# Mutating a minibinder against a plant subtilisin-like protein

The starting design was a 65-residue, three-helix minibinder, modelled against a subtilisin-like protease fibronectin type-III domain-containing protein from flowering plants (Magnoliopsida), possibly just one domain of it. Every structure and every verdict on binding here was computed, not measured.

Target sequence: MSTPHLSGIAALLKAAHPNWSPAAIKSAMMTTTNVLNNKGKPITEYTGELANVFTIGAGHVNPTKATNPGLVYDIDMDDYIPFFCGLGYSATEILTITEKQVNCSKITSISERDINYPSFSVVFSPSGPSSFSTKRTVTNVGAANSSYEVEVVEPNGVSVKVEPSMLSFMQVNQKQTYQVTFSIRGAQPSSVSQGHIKWFSGSKYQVRSPIAIFAT

Starting binder sequence: SIKEEIEELVEEHEDELEYVSDNGDEEVLRETFFSFLPGFPPLLLEKLVKVLKHALKIKRRRRRQ

This is the structural model for those sequences.
């Protein structure tokens, strides 16, 4: 059973925006949360990155801001098929799950890092690469003729580079893609850490994407 | 704790799939699963996929018998 509070807010967003996908609704809720310390849960806890990544309610959904989020991270159902291919599922298993016949040999697989989720969960392996890049695509559901600048709060021990540093939208529903590169600075991270990427358009829109770095 | 809250969230999604599996057909089960995907943490998606596959196997076995 879902939490009634979150279900109610999602229903309000769907009523206000009947054409929004489930992904757009969840993105709007996640990227506009208030970060509060007065509910008895320390916001600065080192395990808070899991809450920021996995729970919409941990940051206190703000219905007013969620209704007008500016940008959303939309995901089409078909966008998950390359991920299932990357997990090594057979065409029969994917047909069972999705009811779509696919040929994974003709599909470029993706990992979980590349799903268009409104947050970033990053694991650096001791034996793996010390840097990687991923792309995100945002959809303008705010004002036409809008521009967004990026603000980055880097997690401890990790550089975060966002390119480009500005996104411009002439039309509602226009999409723009940006790239994020995560690089270890110095020693391998020994503890979990967090930061964020925020796209903002003046004071009108604030679109905050949490970053969680896992120490393993 | 925050770890316990995350585990609770994952379990709620798994429980909903199991509930729908017991009370709905394959189409309802898939619709429920895909309604979770767009916002569910990607690191944990594999767990939900395993639950879905298991539920579909049981439903198909019951239909054949």
């Amino acid at each position: 059973m879902s939490t009634p509070h979150l279900s109610g807010i999602a229903a309000l967003l769907k009523a206000a925006h009947p054409n929004w996908s489930p992904a757009a609704i969840k993105s709007a809720m996640m990227t506009t949360t208030n970060v509060l310390n007065n509910k008895g849960k320390p916001i600065t806890e080192y395990t808070g990155e899991l809450a920021n990544v996995f729970t919409i309610g941990a940051g206190h959904v703000n219905p007013t801001k969620a209704t007008n989020p500016g940008l959303v991270y939309d995901i089409d159902m078909d966008d998950y098929i390359p991920f299932f291919c990357g997990l090594g599922y057979s065409a029969t298993e994917i047909l069972t799950i999705t009811e779509k016949q696919v040929n994974c040999s003709k599909i470029t697989s993706i990992s979980e890092r590349d799903i268009n989720y409104p947050s970033f969960s990053v694991v650096f392996s001791p034996s793996g690469p010390s840097s990687f890049s991923t792309k995100r695509t945002v959809t303008n559901v705010g004002a036409a003729n809008s521009s967004y600048e990026v603000e980055v709060v880097e997690p401890n021990g990790v550089s975060v580079k966002v390119e480009p540093s500005m996104l411009s939208f002439m039309q509602v529903n226009q999409k723009q893609t940006y790239q994020v590169t995560f690089s270890i600075r110095g020693a391998q991270p020994s503890s979990v850490s967090q930061g964020h990427i925020k796209w903002f358009s003046g004071s009108k829109y604030q679109v905050r994407s949490p970053i969680a770095i896992f120490a393993t | 704790s925050i770890k316990e809250e995350i585990e609770e969230l994952v379990e709620e999604h798994e429980d909903e799939l199991e509930y729908v599996s017991d009370n709905g057909d394959e189409e309802v089960l898939r619709e429920t699963f895909f309604s979770f995907l767009p916002g569910f943490p990607p690191l944990l998606l594999e767990k939900l996929v395993k639950v879905l596959k298991h539920a579909l196997k049981i439903k198909r076995r019951r239909r054949r018998q």

Binder helices 2 and 3 made most of the contacts, lying against a hydrophobic patch formed by the target's Met77, Tyr80, Phe83, Phe84, Tyr89 and Ile97. At its edge, binder Arg30 and Lys53 formed salt bridges with target Glu99 and Glu93, respectively. Helix 1 touched the target at Glu45 and Leu50.

Each round mutated the best design so far, called the reference, and was compared with it.

## Round 1: p.Phe40Val/p.Pro42Asp/p.Lys53Leu

Binder Phe40, in the loop before helix 3, grazed target Tyr117. Pro42 packed against target Glu112 and Tyr117, and Lys53 paired with Glu93. The variant was predicted to bind worse and had no reliable pose. Placing aspartate beside a target glutamate may have caused repulsion, though any of the three mutations could have been responsible.

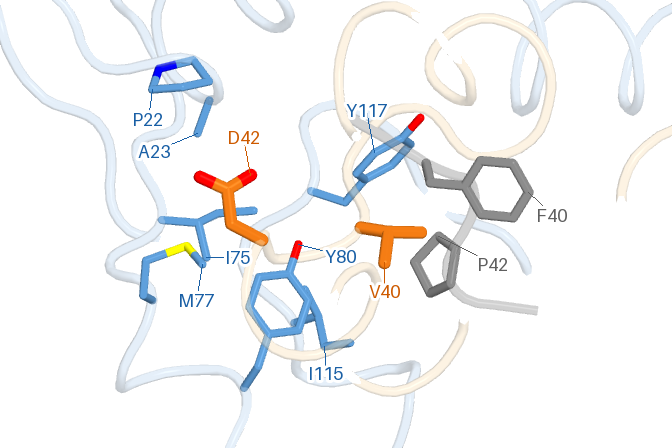
Close-up of p.Pro42Asp and p.Phe40Val overlaid on the earlier pose near target Tyr80, Ile115 and Tyr117, with old side chains gray, new ones orange and target residues blue. These views use one predicted model apiece and draw its polar contacts as dashes; the text goes by what most predictions agree on, which may be fewer bonds.

## Round 2: p.Leu9Ala/p.Phe33Arg/p.Leu45Phe

Binder Leu9 and Phe33 only brushed target Thr55 and Ile97, respectively, while Leu45 in helix 3 rested on Phe83. The calculation disfavored the set and could not place it with confidence. Phenylalanine may have fitted poorly at position 45, or the other mutations may have weakened the binder's own hydrophobic packing.

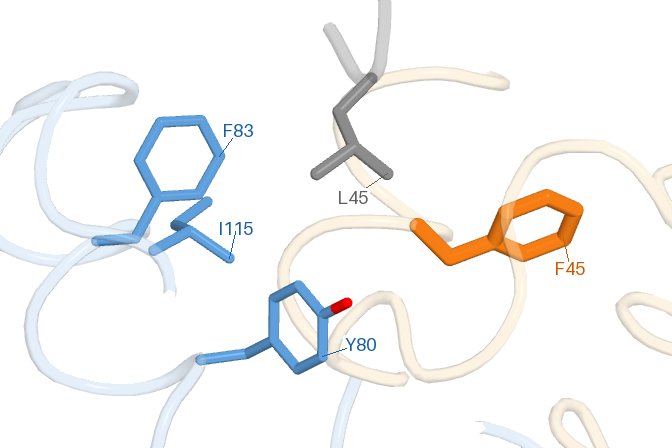
The p.Leu45Phe mutation overlaid on the earlier pose, with target Tyr80, Phe83 and Ile115.

## Round 3: p.Gly39Glu/p.Phe40Val/p.Lys53Leu

Binder Gly39, ending helix 2, lay lightly against target Lys26 and Tyr117. Phe40 skimmed Tyr117, and Lys53 held its salt bridge to Glu93. This combination was predicted to bind far better and became the reference.

Leu53 packed against target Tyr89, Glu93, Thr96 and Ile97, while binder Lys57 took over the salt bridge. Glu39 and Val40 stayed peripheral. Leucine probably covered nonpolar surface without costing the charge pair. Since Val40 and Leu53 were also in round 1, the contrast pointed to Asp42 hurting, Glu39 helping, or both.

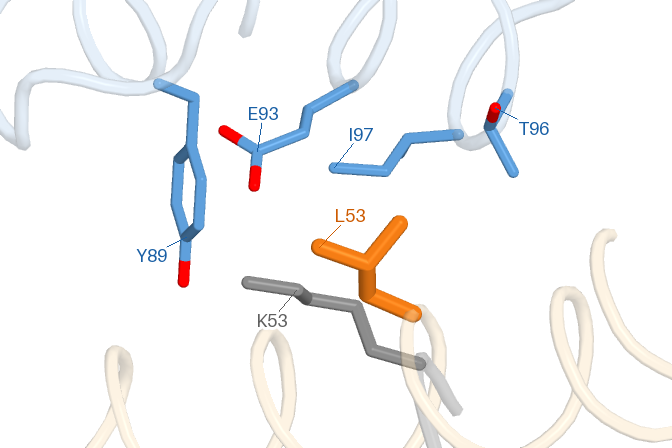
The p.Lys53Leu mutation among target Tyr89, Glu93, Thr96 and Ile97.

## Round 4: p.Val49Thr/p.Ala55Val/p.Leu56Ile

All three sites were in binder helix 3. Val49 sat on target Phe84 and Tyr89, Ala55 had no stable contact, and Leu56 met Thr96. The calculation strongly favored the variant, which replaced the reference.

Thr49 kept both aromatic partners and added target Ile97. Ile56 still met Thr96, and Val55 stayed off the target. Binder Pro41 gained target Leu50, Leu45 gained Tyr117, and Ile2 moved from Leu50 to Phe214. These scattered changes suggested a subtle reseating that could not be credited to one mutation.

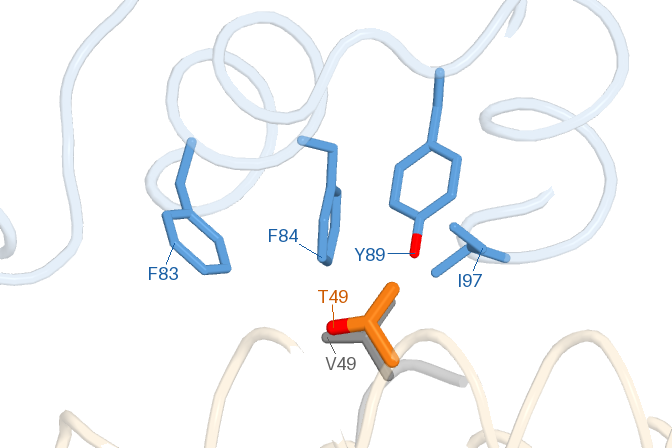
The p.Val49Thr mutation beside target Phe83, Phe84, Tyr89 and Ile97.

## Round 5: p.Ile2Leu/p.Pro42Asp/p.His54Arg

Binder Ile2 touched target Phe214, Pro42 lay on Glu112 and Tyr117, and His54 had no lasting partner. Predicted binding was far worse.

Leu2 added target Leu50, and Arg54 made no steady contact. Asp42 hydrogen-bonded to target Ser121 but left Glu112, and binder Pro41 lost Leu50. The new hydrogen bond may not have compensated for losing proline's rigid ring and bringing two acids near each other.

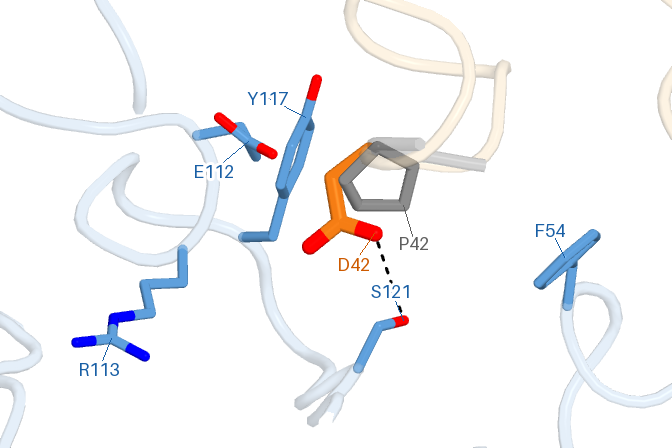
The p.Pro42Asp mutation near target Glu112, Tyr117 and Ser121.

## Round 6: p.Phe34Leu/p.Leu37Val/p.Glu39Gln

In binder helix 2, Phe34 spanned target Met77, Tyr80, Phe84 and Ile97. Leu37 packed on Tyr80 and made a backbone hydrogen bond to Tyr117, while Glu39 grazed Lys26 and Thr55. The variant was strongly disfavored by the calculation.

The pose shifted. Leu34 packed only on target Met77, with a backbone hydrogen bond to Tyr80. Val37 kept Tyr80 but lost the Tyr117 bond, and Gln39 met Met30. The smaller side chains probably underfilled the patch, and binder Glu26 ended up near the like-charged target Glu99.

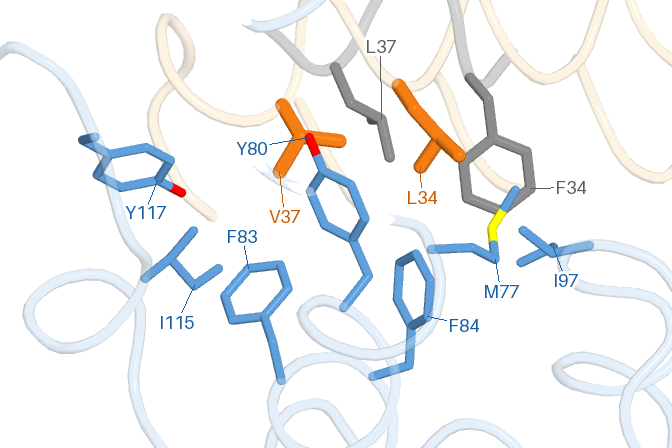
The p.Phe34Leu and p.Leu37Val mutations with target Met77, Tyr80, Phe84 and Ile97.

## Round 7: p.Arg30Lys/p.Pro38Tyr/p.Ile56Asn

Binder Arg30, in helix 2, both paired with target Glu99 and hydrogen-bonded to the Thr96 backbone. Pro38 rested on target Ala23, and Ile56 on Thr96. The result was predicted to bind much worse, with no dependable pose. Lysine keeps the charge but lacks arginine's broad hydrogen-bonding group, which may have mattered alongside the two altered packing sites.

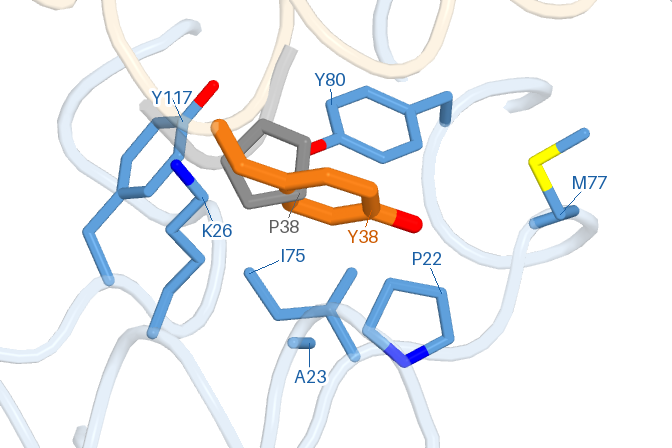
The p.Pro38Tyr mutation near target Pro22, Ala23 and Lys26.

## Round 8: p.Phe34Asn/p.Pro38Gln/p.Arg60Met

Binder Phe34 covered the hydrophobic patch, Pro38 touched target Ala23, and Arg60, late in helix 3, just reached Thr96. The calculation heavily disfavored these mutations and settled on no trustworthy pose. Two polar amides were probably poor substitutes for rings that had lain against nonpolar surface.

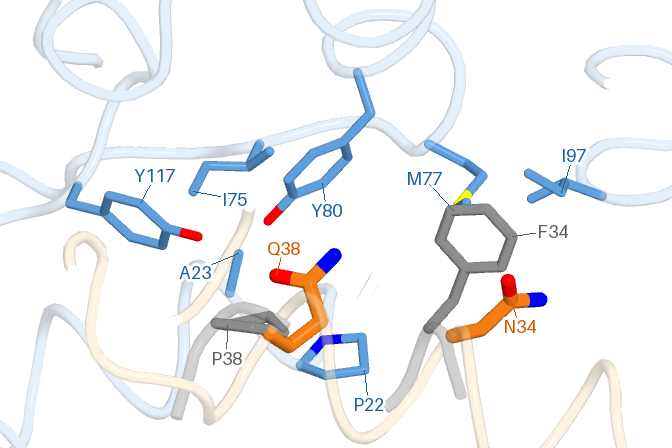
The p.Pro38Gln and p.Phe34Asn mutations with target Pro22, Ala23, Met77 and Ile97.

## Round 9: p.Glu5Thr/p.Leu45Trp/p.Arg60Tyr

Binder Glu5, in helix 1, packed on target Leu50 and hydrogen-bonded to its backbone. Leu45 contacted target Phe83 and Tyr117, and Arg60 brushed Thr96. This design was expected to bind far worse.

Thr5 and Tyr60 had no steady partners. Trp45 added target Tyr80 and Ile115, but the pose moved, pulling binder Ile2 off Phe214 and Pro41 off Leu50. The bulky ring may have won local contacts at the expense of the overall fit.

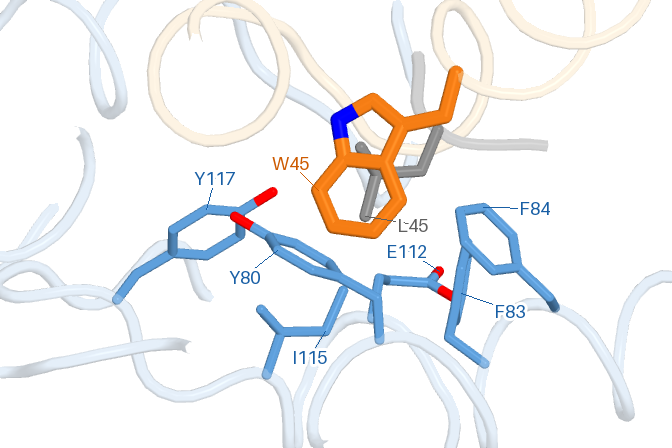
The p.Leu45Trp mutation among target Tyr80, Phe83, Ile115 and Tyr117.

## Round 10: p.Pro41Lys/p.Leu43Phe/p.Thr49Leu

Binder Pro41, in the loop, lay on target Leu50 and Phe54. Leu43 skimmed Leu50, Glu112 and Val123, and Thr49 nestled among Phe84, Tyr89 and Ile97. Binding was predicted to be much worse, and the pose was uncertain. Leucine may have crowded position 49, while lysine would have brought charge to a nonpolar contact.

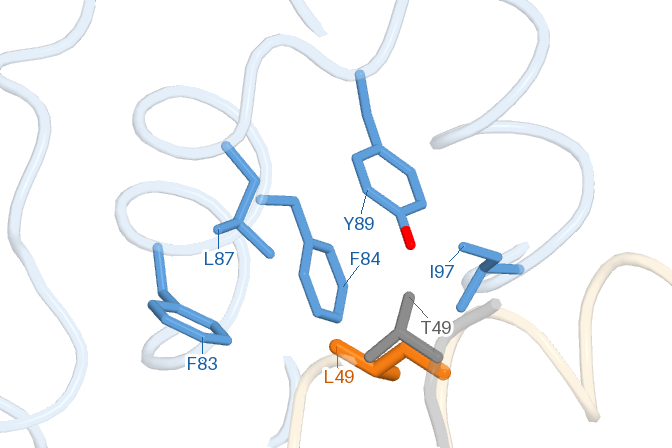
The p.Thr49Leu mutation beside target Phe84, Leu87, Tyr89 and Ile97.

## Round 11: p.Leu45Ile/p.Thr49Val/p.Leu52Tyr

Along binder helix 3, Leu45 met target Phe83 and Tyr117, Thr49 met Phe84, Tyr89 and Ile97, and Leu52 also touched Ile97. The calculation came down strongly against the variant, giving no credible pose. Val49 had been compatible with a defined pose earlier, so the branching of Ile45 or the hydroxyl of Tyr52 seemed likelier causes.

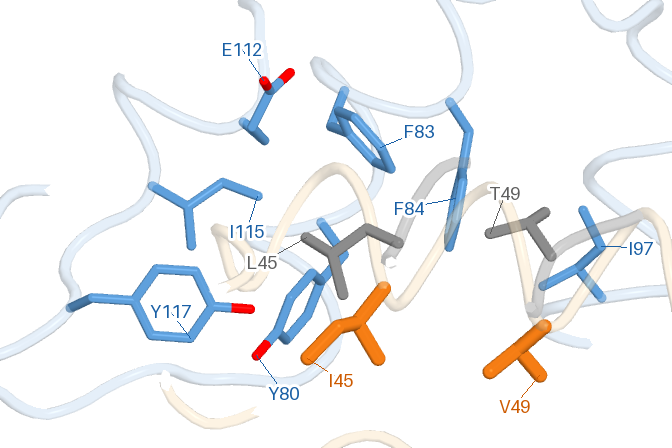
The p.Thr49Val and p.Leu45Ile mutations overlaid on the earlier pose, with target Phe83, Phe84, Ile97 and Tyr117.

## Round 12: p.Arg30Ala/p.Leu52Gln/p.Ile56Tyr

These binder sites surrounded one stretch of the target: Arg30 engaged Thr96 and Glu99, Leu52 lay on Ile97, and Ile56 on Thr96. Far worse binding was predicted, without a reliable placement. Alanine could not supply arginine's polar bonds, and the other mutations probably disturbed the neighbouring nonpolar packing.

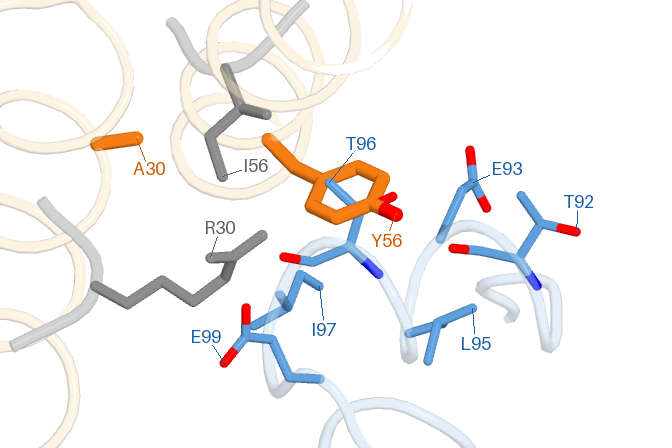
The p.Arg30Ala and p.Ile56Tyr mutations overlaid on the earlier pose, near target Thr96, Ile97 and Glu99.

## Round 13: p.Phe34Arg/p.Pro38Tyr/p.Arg60His

Binder Phe34 bridged target Met77, Tyr80, Phe84 and Ile97, Pro38 sat on Ala23, and Arg60 grazed Thr96. The trio was sharply disfavored by the calculation.

Arg34 kept target Met77, formed a salt bridge with Glu99 and hydrogen-bonded to the Thr98 backbone. Tyr38 touched Pro22 and Ala23, while His60 lacked a steady contact. The new polar bonds apparently did not repay the lost aromatic packing.

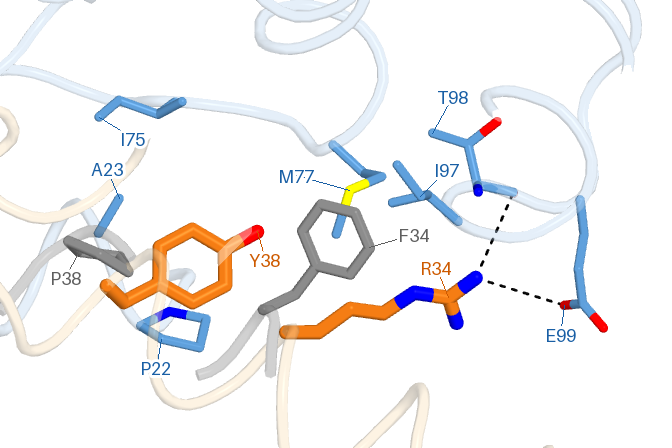
The p.Phe34Arg and p.Pro38Tyr mutations with target Pro22, Ala23, Met77, Thr98 and Glu99.

## Round 14: p.Glu5Ala/p.Pro38Leu/p.Pro42His

Binder Glu5 bonded to the backbone of target Leu50, Pro38 touched Ala23, and Pro42 met Glu112 and Tyr117. The variant was predicted to bind worse.

Ala5 packed on target Leu50 and Phe54 without the hydrogen bond. Leu38 added Pro22, Ile75 and a backbone hydrogen bond to Lys26, and His42 added Ser121. However, binder Ile2 and Pro41 lost their contacts with target Phe214 and Leu50, respectively. Removing both prolines may have loosened the turn between helices 2 and 3.

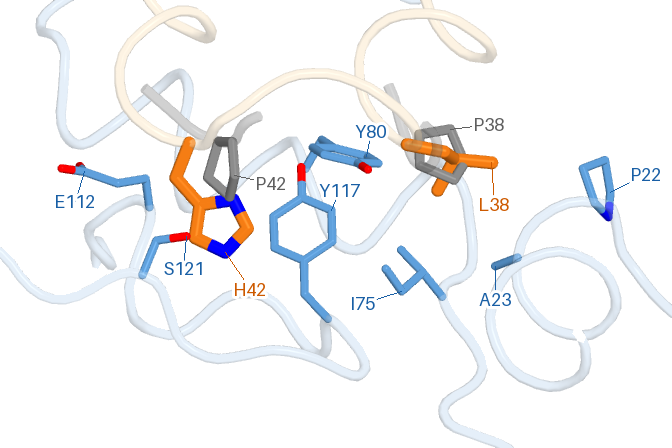
The p.Pro38Leu and p.Pro42His mutations with target Pro22, Ala23, Glu112, Tyr117 and Ser121.

## Round 15: p.Arg30His/p.Thr49Asp/p.Ile56Lys

Binder Arg30 held target Thr96 and Glu99, Thr49 faced Phe84, Tyr89 and Ile97, and Ile56 leaned on Thr96. The calculation disfavored the set by a wide margin and found no convincing pose. Burying aspartate among hydrophobic residues was probably costly, and histidine would have lacked arginine's reach.

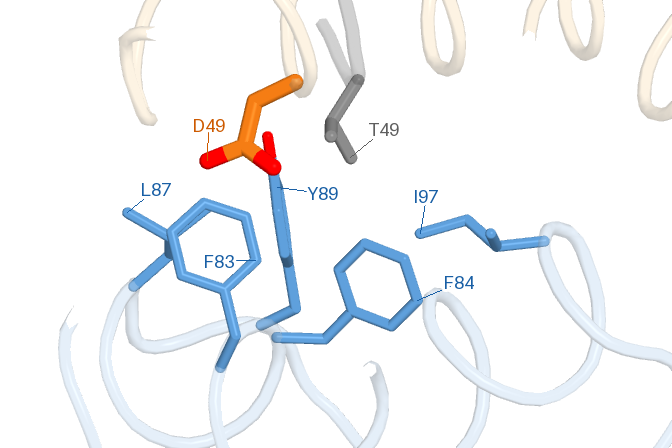
The p.Thr49Asp mutation overlaid on the earlier pose, among target Phe84, Tyr89 and Ile97.

## Round 16: p.Ile2Leu/p.Ser35Asn/p.Leu52Phe

Binder Ile2 contacted target Phe214, Ser35 in helix 2 had no stable partner, and Leu52 packed on Ile97. This variant was predicted to bind better and became the reference.

Leu2 reached both target Leu50 and Phe214, Asn35 brushed Pro22, and Phe52 stayed on Ile97. Binder Arg30 gained a hydrogen bond to the target's Ile97 backbone, Pro38 gained Pro22, and Pro42 gained Ser121. Fuller nonpolar packing was a plausible reason, although Leu2 had not rescued round 5 and no mutation was tested alone.

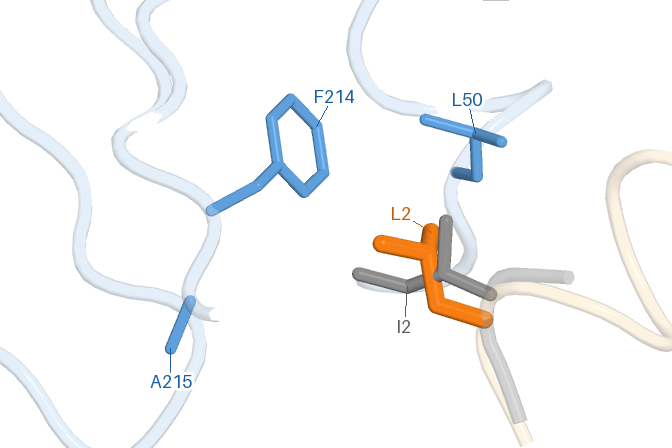
The p.Ile2Leu mutation beside target Leu50, Phe214 and Ala215.

## Round 17: p.Ser1Gly/p.Pro42Asp/p.Glu46Ala

Binder Ser1 made no steady contact, Pro42 packed on target Glu112, Tyr117 and Ser121, and Glu46 lay against Leu87. The design was predicted to bind far worse, and its pose was unresolved. Asp42 had now appeared in three disfavored variants, making it the leading suspect, though Ala46 may also have cost packing.

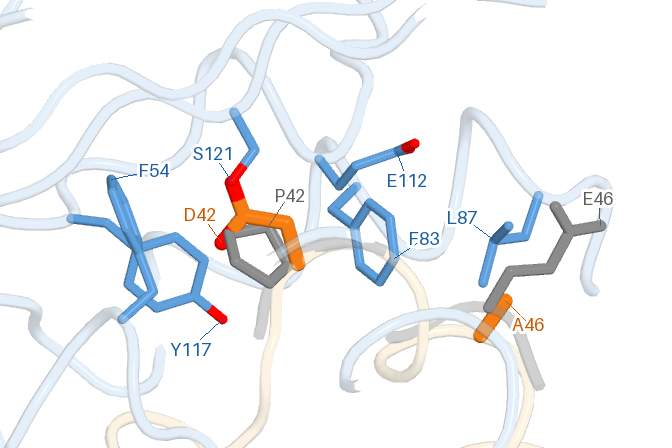
The p.Pro42Asp and p.Glu46Ala mutations near target Leu87, Glu112, Tyr117 and Ser121.

## The resulting design

The best design came from round 16 and carried the mutations of rounds 3, 4 and 16. It was predicted to bind far better than the start, with a confidently modelled interface.

Final binder sequence: SLKEEIEELVEEHEDELEYVSDNGDEEVLRETFFNFLPEVPPLLLEKLTKVFLHVIKIKRRRRRQ

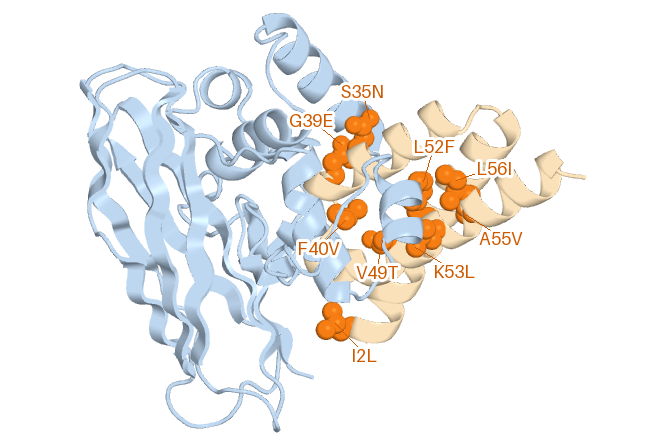
The whole final complex, with the target pale blue, the binder pale orange and side chains that differ from the start shown as orange spheres.

## What the predictions favored against this target

Because mutations came in groups, these preferences were inferences. The predictions favored closely fitted coverage of the target's hydrophobic patch: aromatic binder Phe34 over Met77, Phe84 and Ile97, Leu37 on Tyr80, Leu45 on Phe83 and Tyr117, and a small, uncharged Thr49 against Phe84 and Tyr89. Nonpolar binder Phe52, Leu53 and Ile56 extended that coverage over target Thr96 and Ile97, and Leu2 covered Leu50 and Phe214.

At the rim, the favored designs kept binder Arg30 for target Glu99 and the nearby backbone, Lys57 for Glu93, and Glu5 for the Leu50 backbone. They also retained the binder's prolines at 38, 41 and 42, around the turn.

The calculation disfavored variants with aspartate at binder position 42 or 49, smaller or polar residues at 34, aromatic or β-branched residues at 45, polar groups at 52 or 56, or any tested replacement for Arg30 or those prolines. Extra local contacts did not improve predicted binding when the surrounding fit was lost.